Q: The target is the DUF4262 domain-containing protein of Sphingomonas deserti: MKETFEKDGSGFTVFMGLDAAPSYLVTYGFFATYGLPEIIVFGDKFMLDTLLRLYNEMIDALENLISFRDDQHWPMKCDGHHVVGRFVEASNVTADRFGDAQFCHQLAGISKPIPAYQLFWPDENGRFPWERGCSEVCRSLQPLLSNRLYEVPTRRHSLRSRLEAIIETFRVRGPRR

The starting antibody Fv, numbered sequentially along each chain, is: VH: EVQLVESGGGLIQPGGSLRLSCVVSGFTVSKDGMSWIRQAPGKGLEWVSVIFNDGITLYADSVKGRFTISRDSSQNTLYLQMNSLRAEDTAVYYCARDFNGLDAWGQGTLVTVSS VL: DIQMTQSPSPLSASVGDRVTITCQASQDVFWVVNWYQQKPGKAPKLLIHDADDLEAGVPSRFSGSGSGTDFTFTISSLQPEDIATYYCQQGFGGRMTFGGGTKVEIK

Here is the predicted structure of the unmutated complex.
Amino acid sequence: MKETFEKDGSGFTVFMGLDAAPSYLVTYGFFATYGLPEIIVFGDKFMLDTLLRLYNEMIDALENLISFRDDQHWPMKCDGHHVVGRFVEASNVTADRFGDAQFCHQLAGISKPIPAYQLFWPDENGRFPWERGCSEVCRSLQPLLSNRLYEVPTRRHSLRSRLEAIIETFRVRGPRR
Amino acid sequence: EVQLVESGGGLIQPGGSLRLSCVVSGFTVSKDGMSWIRQAPGKGLEWVSVIFNDGITLYADSVKGRFTISRDSSQNTLYLQMNSLRAEDTAVYYCARDFNGLDAWGQGTLVTVSS
Amino acid sequence: DIQMTQSPSPLSASVGDRVTITCQASQDVFWVVNWYQQKPGKAPKLLIHDADDLEAGVPSRFSGSGSGTDFTFTISSLQPEDIATYYCQQGFGGRMTFGGGTKVEIK
């Protein structure tokens, strides 16, 4: 992670949750390099390909001038419905999820708070975790980091070494192809 | 001592093309983000494009698809290729380094797009 | 696009006056706002980066503050050499947007 940041300035890590704990993809160095918020997106251990697809499609969407806004509909879809993004509430930018991003900010001499943004996927009926009737799987896998005082499951292990080659490939081709 | 010097501006007809150059000294063109900013006569500042240290580029919506930012590290030079020029592209064009804000600017080169 | 609404424009003040210029962003830009001074016929000059960090060599009478959507630039005691147009600029989200500018004049 440190070597990648020093050479290239940004990347991401996937944390795989065990049992009921959600898995997630989280960036580092996006703000220090590009002025973009750090991105986080959740799923389960079977959704690695989906998380990577959503990340790559988000990067492609940035080349088309999509803005970061609360409740922004993004072009990428799950089950025929758009992904929606929301800013992470400052109290939820914690070291256990954003530690790599915090470390990159320290290396860059940035003392100000980290901007962060969560991408949400809907259930098969297009309902999001904050909506009535959202499926239990969709709701339980996607903590609402936009809400203050959220408690976060902490059981996980990292796939970082395998994903560093993927990070290097996508980082070179970032918001463009 | 950091210096940026733009060139390549001039008078061109609508639909024409120009390539602007920005020769930098005192730093390496590929080490930091580099931007083009323009200012129409009597108007404010408008960001045009950026190329980041890793080569990723972004463009203002008004120029995307018509303008291309690039650099040549061996000549320590930033470029802006401007195609399909329109009257509203008439402006002084500045290059600038992005190091915690646009901390170094050139003196600008005038592009006039007129029939 | 993130719009930056800058006010007042223009502004007249006397030497020694405290001058305040504001910018309002159309969405949260956190702390990613810079302030520039431009004199006639010259390129802009960065004065303040990241809302409140003074650029090296800039006199201490210049200051900035704010976060989120509301940002303020202050000259504590206006000097004759401060006659210029001042611009705010946001850089959040990778794209930049400038305010419309504030021309400061001595009355």

A: All structures and outcomes here are computed, not measured in experiments.

Q: Would you expect VH Gly55 to Leu, VH Ile56 to Thr and VL Asp52 to Tyr to help this binder engage the target?

A: No, they should greatly hinder engagement. In the template, meaning the best design so far, Ile56 packs on target Tyr34, Asp52 forms a salt bridge with target Lys112, and Gly55 makes no steady contact. The mutant cannot be placed reliably. Lost packing and charge may both matter, and the starting design remains the template.

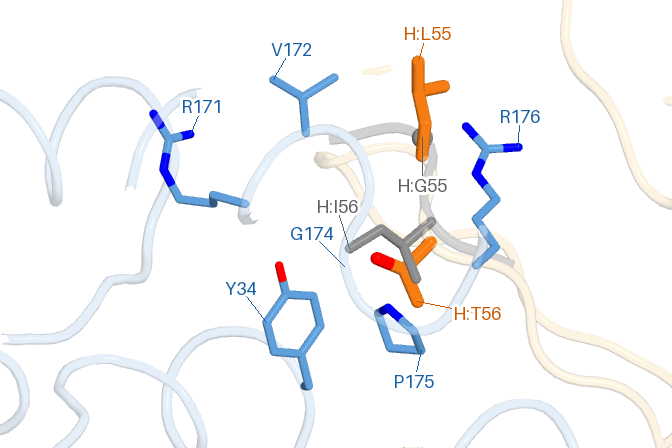
VH Ile56 to Thr and Gly55 to Leu are overlaid on the template's pose near target Tyr34 and Pro175, with old side chains gray, new ones orange and target residues blue. In every panel, a dashed line is a polar contact in that particular model; the discussion ignores those that don't recur across predictions.

Q: Is the mutant with VH Ile56 to Leu, VL Phe30 to Met and VL Phe92 to Leu a gain, a loss or neutral for binding?

A: A large predicted loss. Both phenylalanines, in CDR-L1 and CDR-L3, rest on target Phe87 and Pro115, and Phe92 also reaches target Pro37. All three replacements are hydrophobic, yet no dependable pose emerges, suggesting that shape matters too.

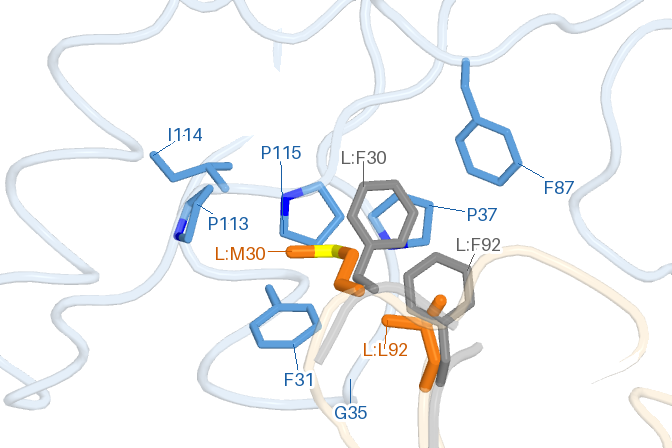
VL Phe92 to Leu and Phe30 to Met are overlaid on the template's pose near target Pro37, Phe87 and Pro115.

Q: Give a verdict on VH Ile56 to Gly, VH Tyr59 to Glu and VL Gly94 to Ser: tighter, looser or the same?

A: Much looser, by prediction. Tyr59 only grazes target Leu65, and Gly94 brushes target Tyr34, Gly35 and Leu36. Removing the Ile56 side chain from Tyr34 is a plausible cause, but the pose is uncertain and the substitutions cannot be separated.

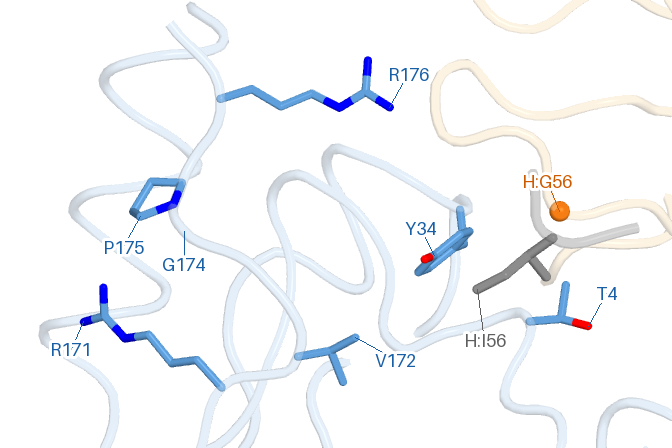
VH Ile56 to Gly is shown near target Tyr34 and Pro175.

Q: True or false: with VL Phe30 to His, the binder no longer binds as well as the template.

A: True, it is predicted to bind far less well. This substitution alone leaves no convincing pose. Histidine keeps a ring, but a smaller, more polar one, which probably suits the nonpolar surface of target Phe87 and Pro115 poorly.

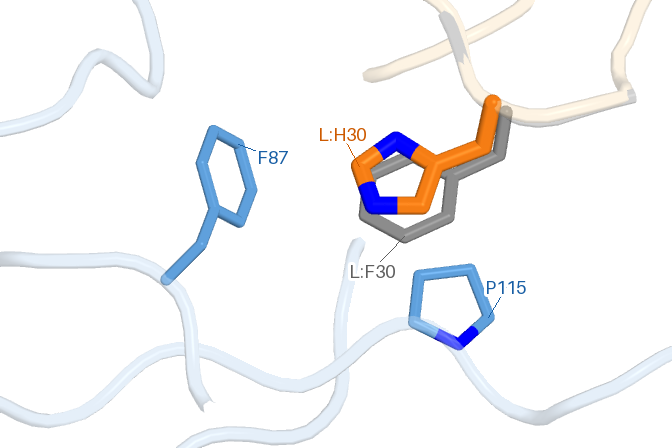
VL Phe30 to His is shown beside target Phe87 and Pro115.

Q: Do VH Leu58 to Asn, VL Val32 to Ala and VL Asp50 to Glu favour or disfavour binding?

A: They strongly disfavour it in the model. In the template, Leu58 skims target Leu62, Val32 packs against target Phe31, and the Asp50 backbone hydrogen-bonds to target Lys112. Alanine would cover less of Phe31, but with the mutant's placement unresolved, no single cause stands out.

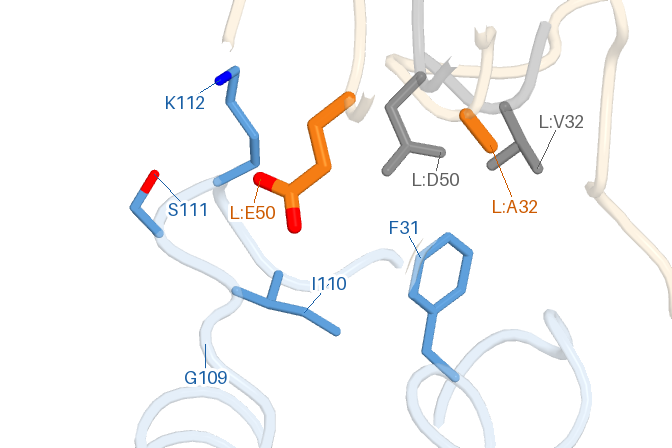
VL Asp50 to Glu and Val32 to Ala are shown near target Phe31 and Lys112.

Q: Would you expect VH Ile56 to Gln by itself to help engagement?

A: No, it should hinder it severely. A flexible polar side chain replaces the compact CDR-H2 residue lying against target Tyr34, and the model settles on no clear pose. Since the mutant containing leucine here also fares badly, isoleucine's particular shape may count alongside its hydrophobicity.

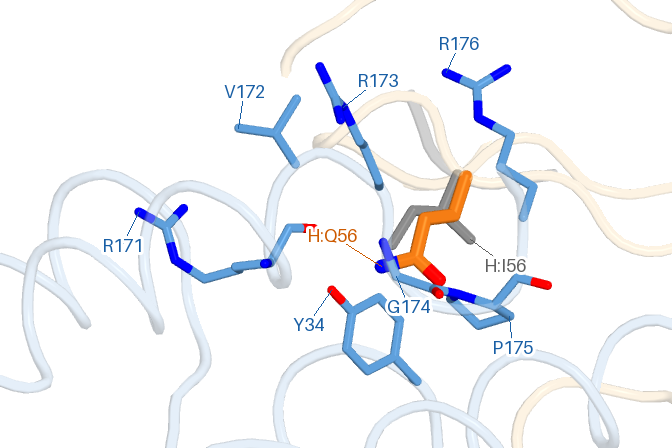
VH Ile56 to Gln is overlaid on the template's pose near target Tyr34 and Pro175.

Q: How would you label VH Gly55 to Tyr, VL Asp52 to Asn and VL Gly93 to Tyr: gain, loss or neutral?

A: A loss, predicted to be large. Asparagine lacks the charge for the salt bridge to target Lys112. Gly93 makes a backbone-to-backbone hydrogen bond with target Gly35, a close approach that a bulky ring could disturb. Without a trustworthy pose, both explanations are tentative.

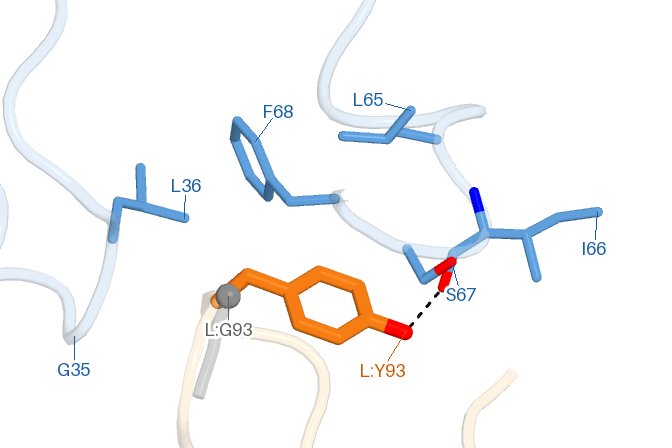
VL Gly93 to Tyr is shown near target Gly35, Leu36 and Phe68.

Q: What is the verdict on VH Phe52 to Trp: tighter, looser or the same?

A: Far looser, the model says. Phe52 in CDR-H2 packs on target Tyr34, whereas the tryptophan mutant has no well-defined placement. Both residues are aromatic, so the larger ring system may simply not fit.

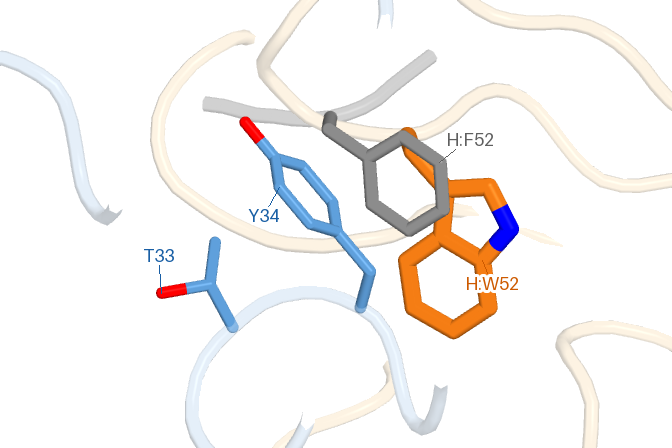
VH Phe52 to Trp is shown beside target Thr33 and Tyr34.

Q: True or false: with VL Asp50 to Leu, Phe92 to Leu and Gly93 to Arg, the binder falls short of the template.

A: True, predicted binding is much weaker. The substituted positions contact target Lys112, the Pro37, Phe87 and Pro115 patch, and Gly35, respectively. Losing a ring while adding bulk next door may upset the fit of CDR-L3, though no credible pose is available to show it.

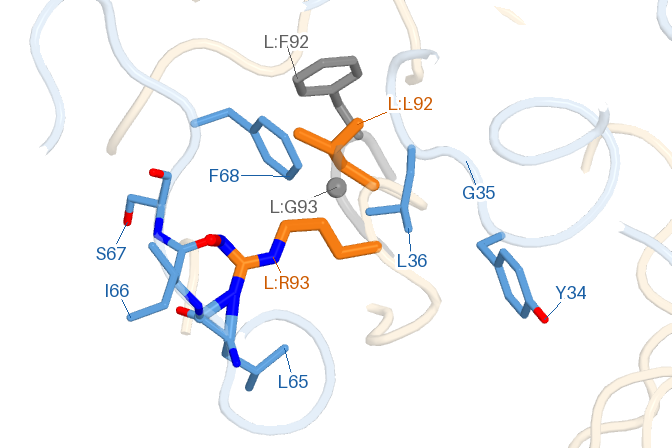
VL Gly93 to Arg and Phe92 to Leu are shown near target Gly35, Leu36 and Phe68.

Q: Comment on whether VH Asn53 to Ile, VH Phe99 to Lys and VL Asp50 to Ser favour or disfavour binding.

A: They favour it, by prediction, and this mutant becomes the template. Asn53 hardly reaches target Thr33, while Ile53 packs on target Asp8 and Gly9. Ser50 rests against target Lys112 in place of the earlier backbone hydrogen bond. Position 99 in CDR-H3 has no steady contact before or after. The added CDR-H2 packing could explain the gain, but none of the three is tested alone.

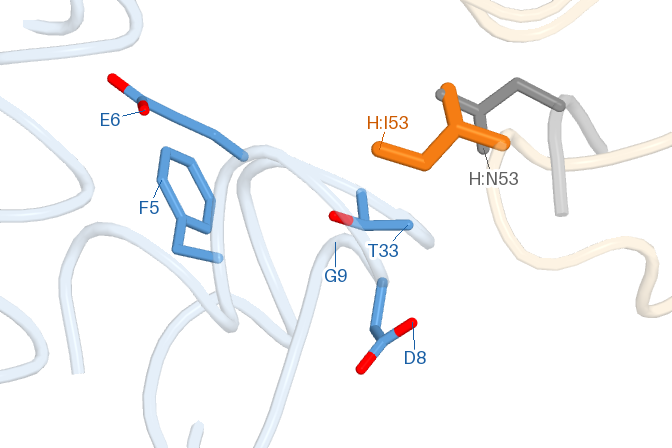
VH Asn53 to Ile is shown near target Asp8, Gly9 and Thr33.

Q: Would you expect VL Gly91 to Asp to help engagement?

A: No, it should hinder it greatly. Both residues make only glancing contact with target Gly35, so the contacts do not explain the drop. Perhaps CDR-L3 needs glycine's small size or backbone freedom here.

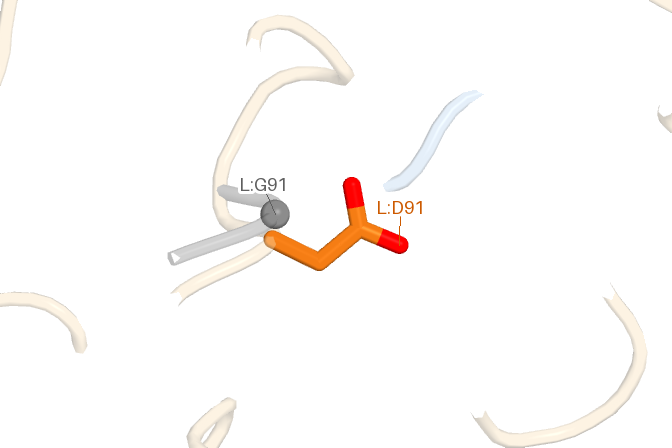
VL Gly91 to Asp is shown with no target residue close enough to draw.

Q: Label VH Asp54 to His, VL Gly91 to Tyr and VL Gly93 to Lys as gain, loss or neutral.

A: A heavy predicted loss. Asp54 both hydrogen-bonds to and packs on target Tyr34, and the two glycines lie by target Gly35. The mutant finds no reliable pose. Crowding in CDR-L3 would fit the earlier results at both glycines, but losing the aspartate may contribute.

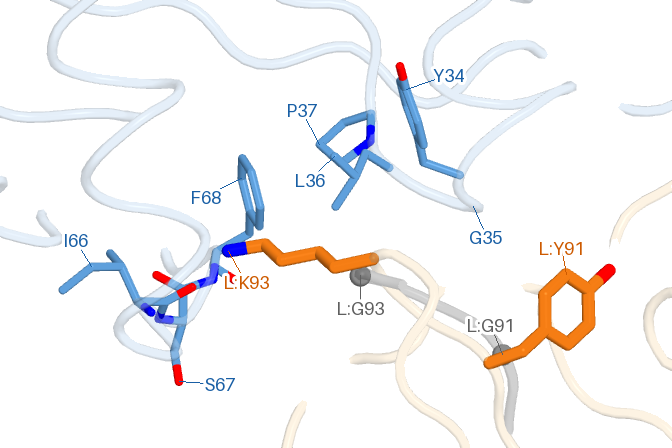
VL Gly93 to Lys and Gly91 to Tyr are overlaid on the template's pose near target Tyr34, Gly35 and Leu36.

Q: Give a verdict on VH Ile56 to Thr, VL Phe92 to Asp and VL Arg95 to Tyr: tighter, looser or the same?

A: Predicted to be much looser. These positions pack on target Tyr34, the patch around Phe87, and Leu65, respectively. Aspartate would put a charge against a nonpolar surface, a likely penalty, although the pose is too uncertain to apportion blame.

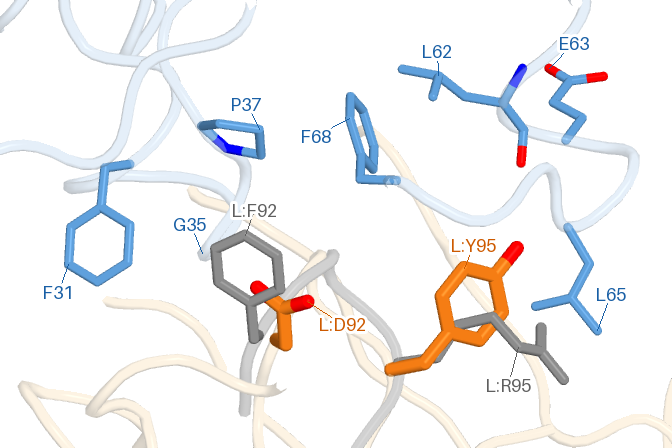
VL Phe92 to Asp and Arg95 to Tyr are overlaid on the template's pose near target Pro37 and Leu65.

Q: True or false: with VL Phe30 to Ile, the binder no longer matches the template.

A: True, it is expected to bind far less well. Isoleucine is nonpolar, yet no firm pose replaces the packing on target Phe87 and Pro115. Together with the histidine and methionine mutants, this suggests the site wants a flat, nonpolar ring.

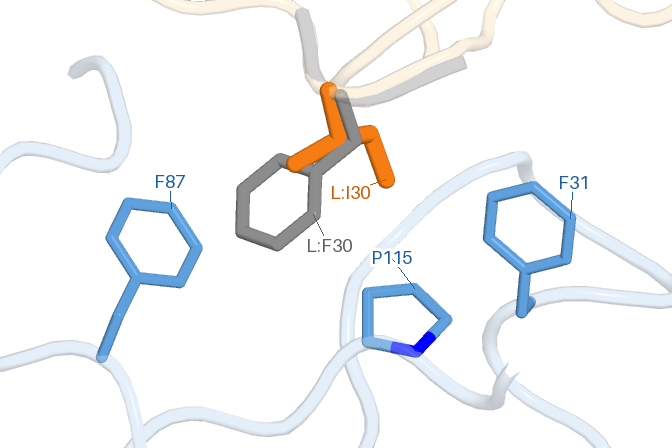
VL Phe30 to Ile is shown near target Phe31, Phe87 and Pro115.

Q: Does VL Gly94 to Trp favour or disfavour binding?

A: It favours binding in the model and is carried into the template. Where glycine only brushes the target, tryptophan packs on target Tyr34 and Leu36, probably filling spare room with a broad hydrophobic face that the earlier serine could not supply. Elsewhere, VH Asn100 gains a hydrogen bond to the backbone of target Ala108.

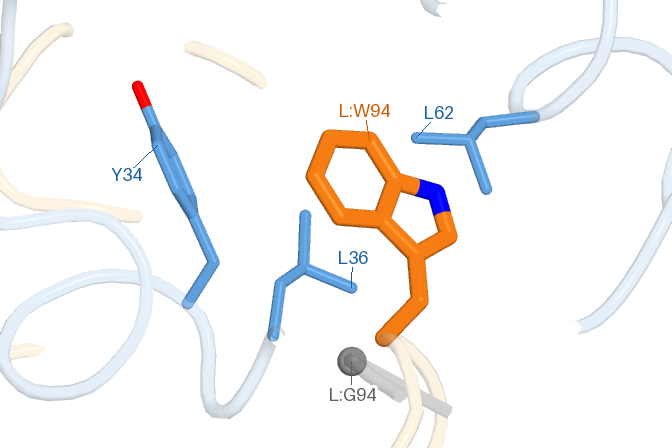
VL Gly94 to Trp is shown beside target Tyr34, Leu36 and Leu62.

Q: Would you expect VH Tyr59 to Arg to help engagement?

A: No, predicted engagement seems unaffected, so the template stays. Neither residue contacts the target steadily. VL Gln27 gains a hydrogen bond to target Ser67, and VL Trp94 one to the backbone of target Leu62. Meanwhile, VH Ile56 loses packing on target Pro175, and VH Asn100 loses its bond to target Ala108. These shifts may roughly cancel.

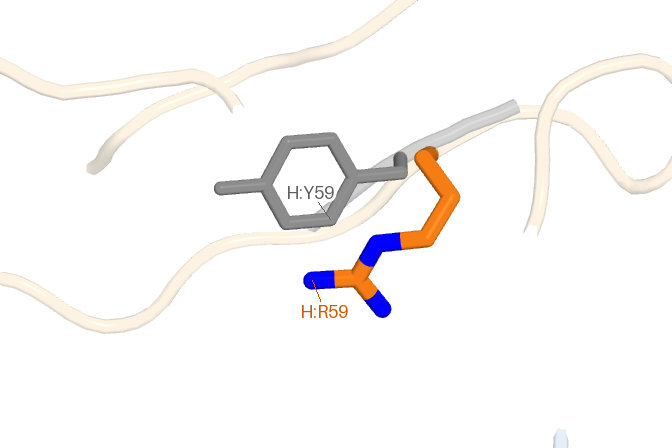
VH Tyr59 to Arg is shown with no target residue near enough to draw.

Q: Which design is best overall?

A: The one carrying VH Asn53 to Ile, VH Phe99 to Lys, VL Asp50 to Ser and VL Gly94 to Trp. It is predicted to bind far better than the start, with moderate confidence in its interface: VH: EVQLVESGGGLIQPGGSLRLSCVVSGFTVSKDGMSWIRQAPGKGLEWVSVIFIDGITLYADSVKGRFTISRDSSQNTLYLQMNSLRAEDTAVYYCARDKNGLDAWGQGTLVTVSS VL: DIQMTQSPSPLSASVGDRVTITCQASQDVFWVVNWYQQKPGKAPKLLIHSADDLEAGVPSRFSGSGSGTDFTFTISSLQPEDIATYYCQQGFGWRMTFGGGTKVEIK

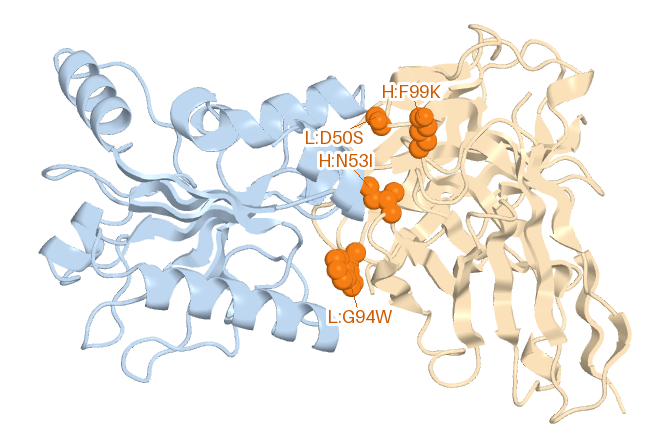
The whole final complex shows the target in pale blue and the binder in pale orange, with side chains that differ from the start as orange spheres.

Q: What does this target want from a binder?

A: The predictions favour closely fitted packing around target Tyr34, from VH Phe52, VH Ile56 and a large aromatic at VL 94, with VH Asp54 supplying a hydrogen bond. Target Phe87 and Pro115 suit phenylalanines at VL 30 and 92, while VL Trp31 and Val32 cover target Phe31. Acidic VL Asp52 and Asp53 pair with target Lys112, and VH Ile53 adds packing at target Asp8 and Gly9. Single substitutions give the firmest support for VH Phe52 and Ile56 and for VL Phe30, Gly91 and Trp94; the rest relies on contacts or combined substitutions.

The predictions argue against polar or differently shaped replacements at the established packing sites, and against side chains at VL 91 and, less certainly, VL 93. Both gains involve adding hydrophobic bulk where the binder only grazes the target, while keeping the main packing residues intact.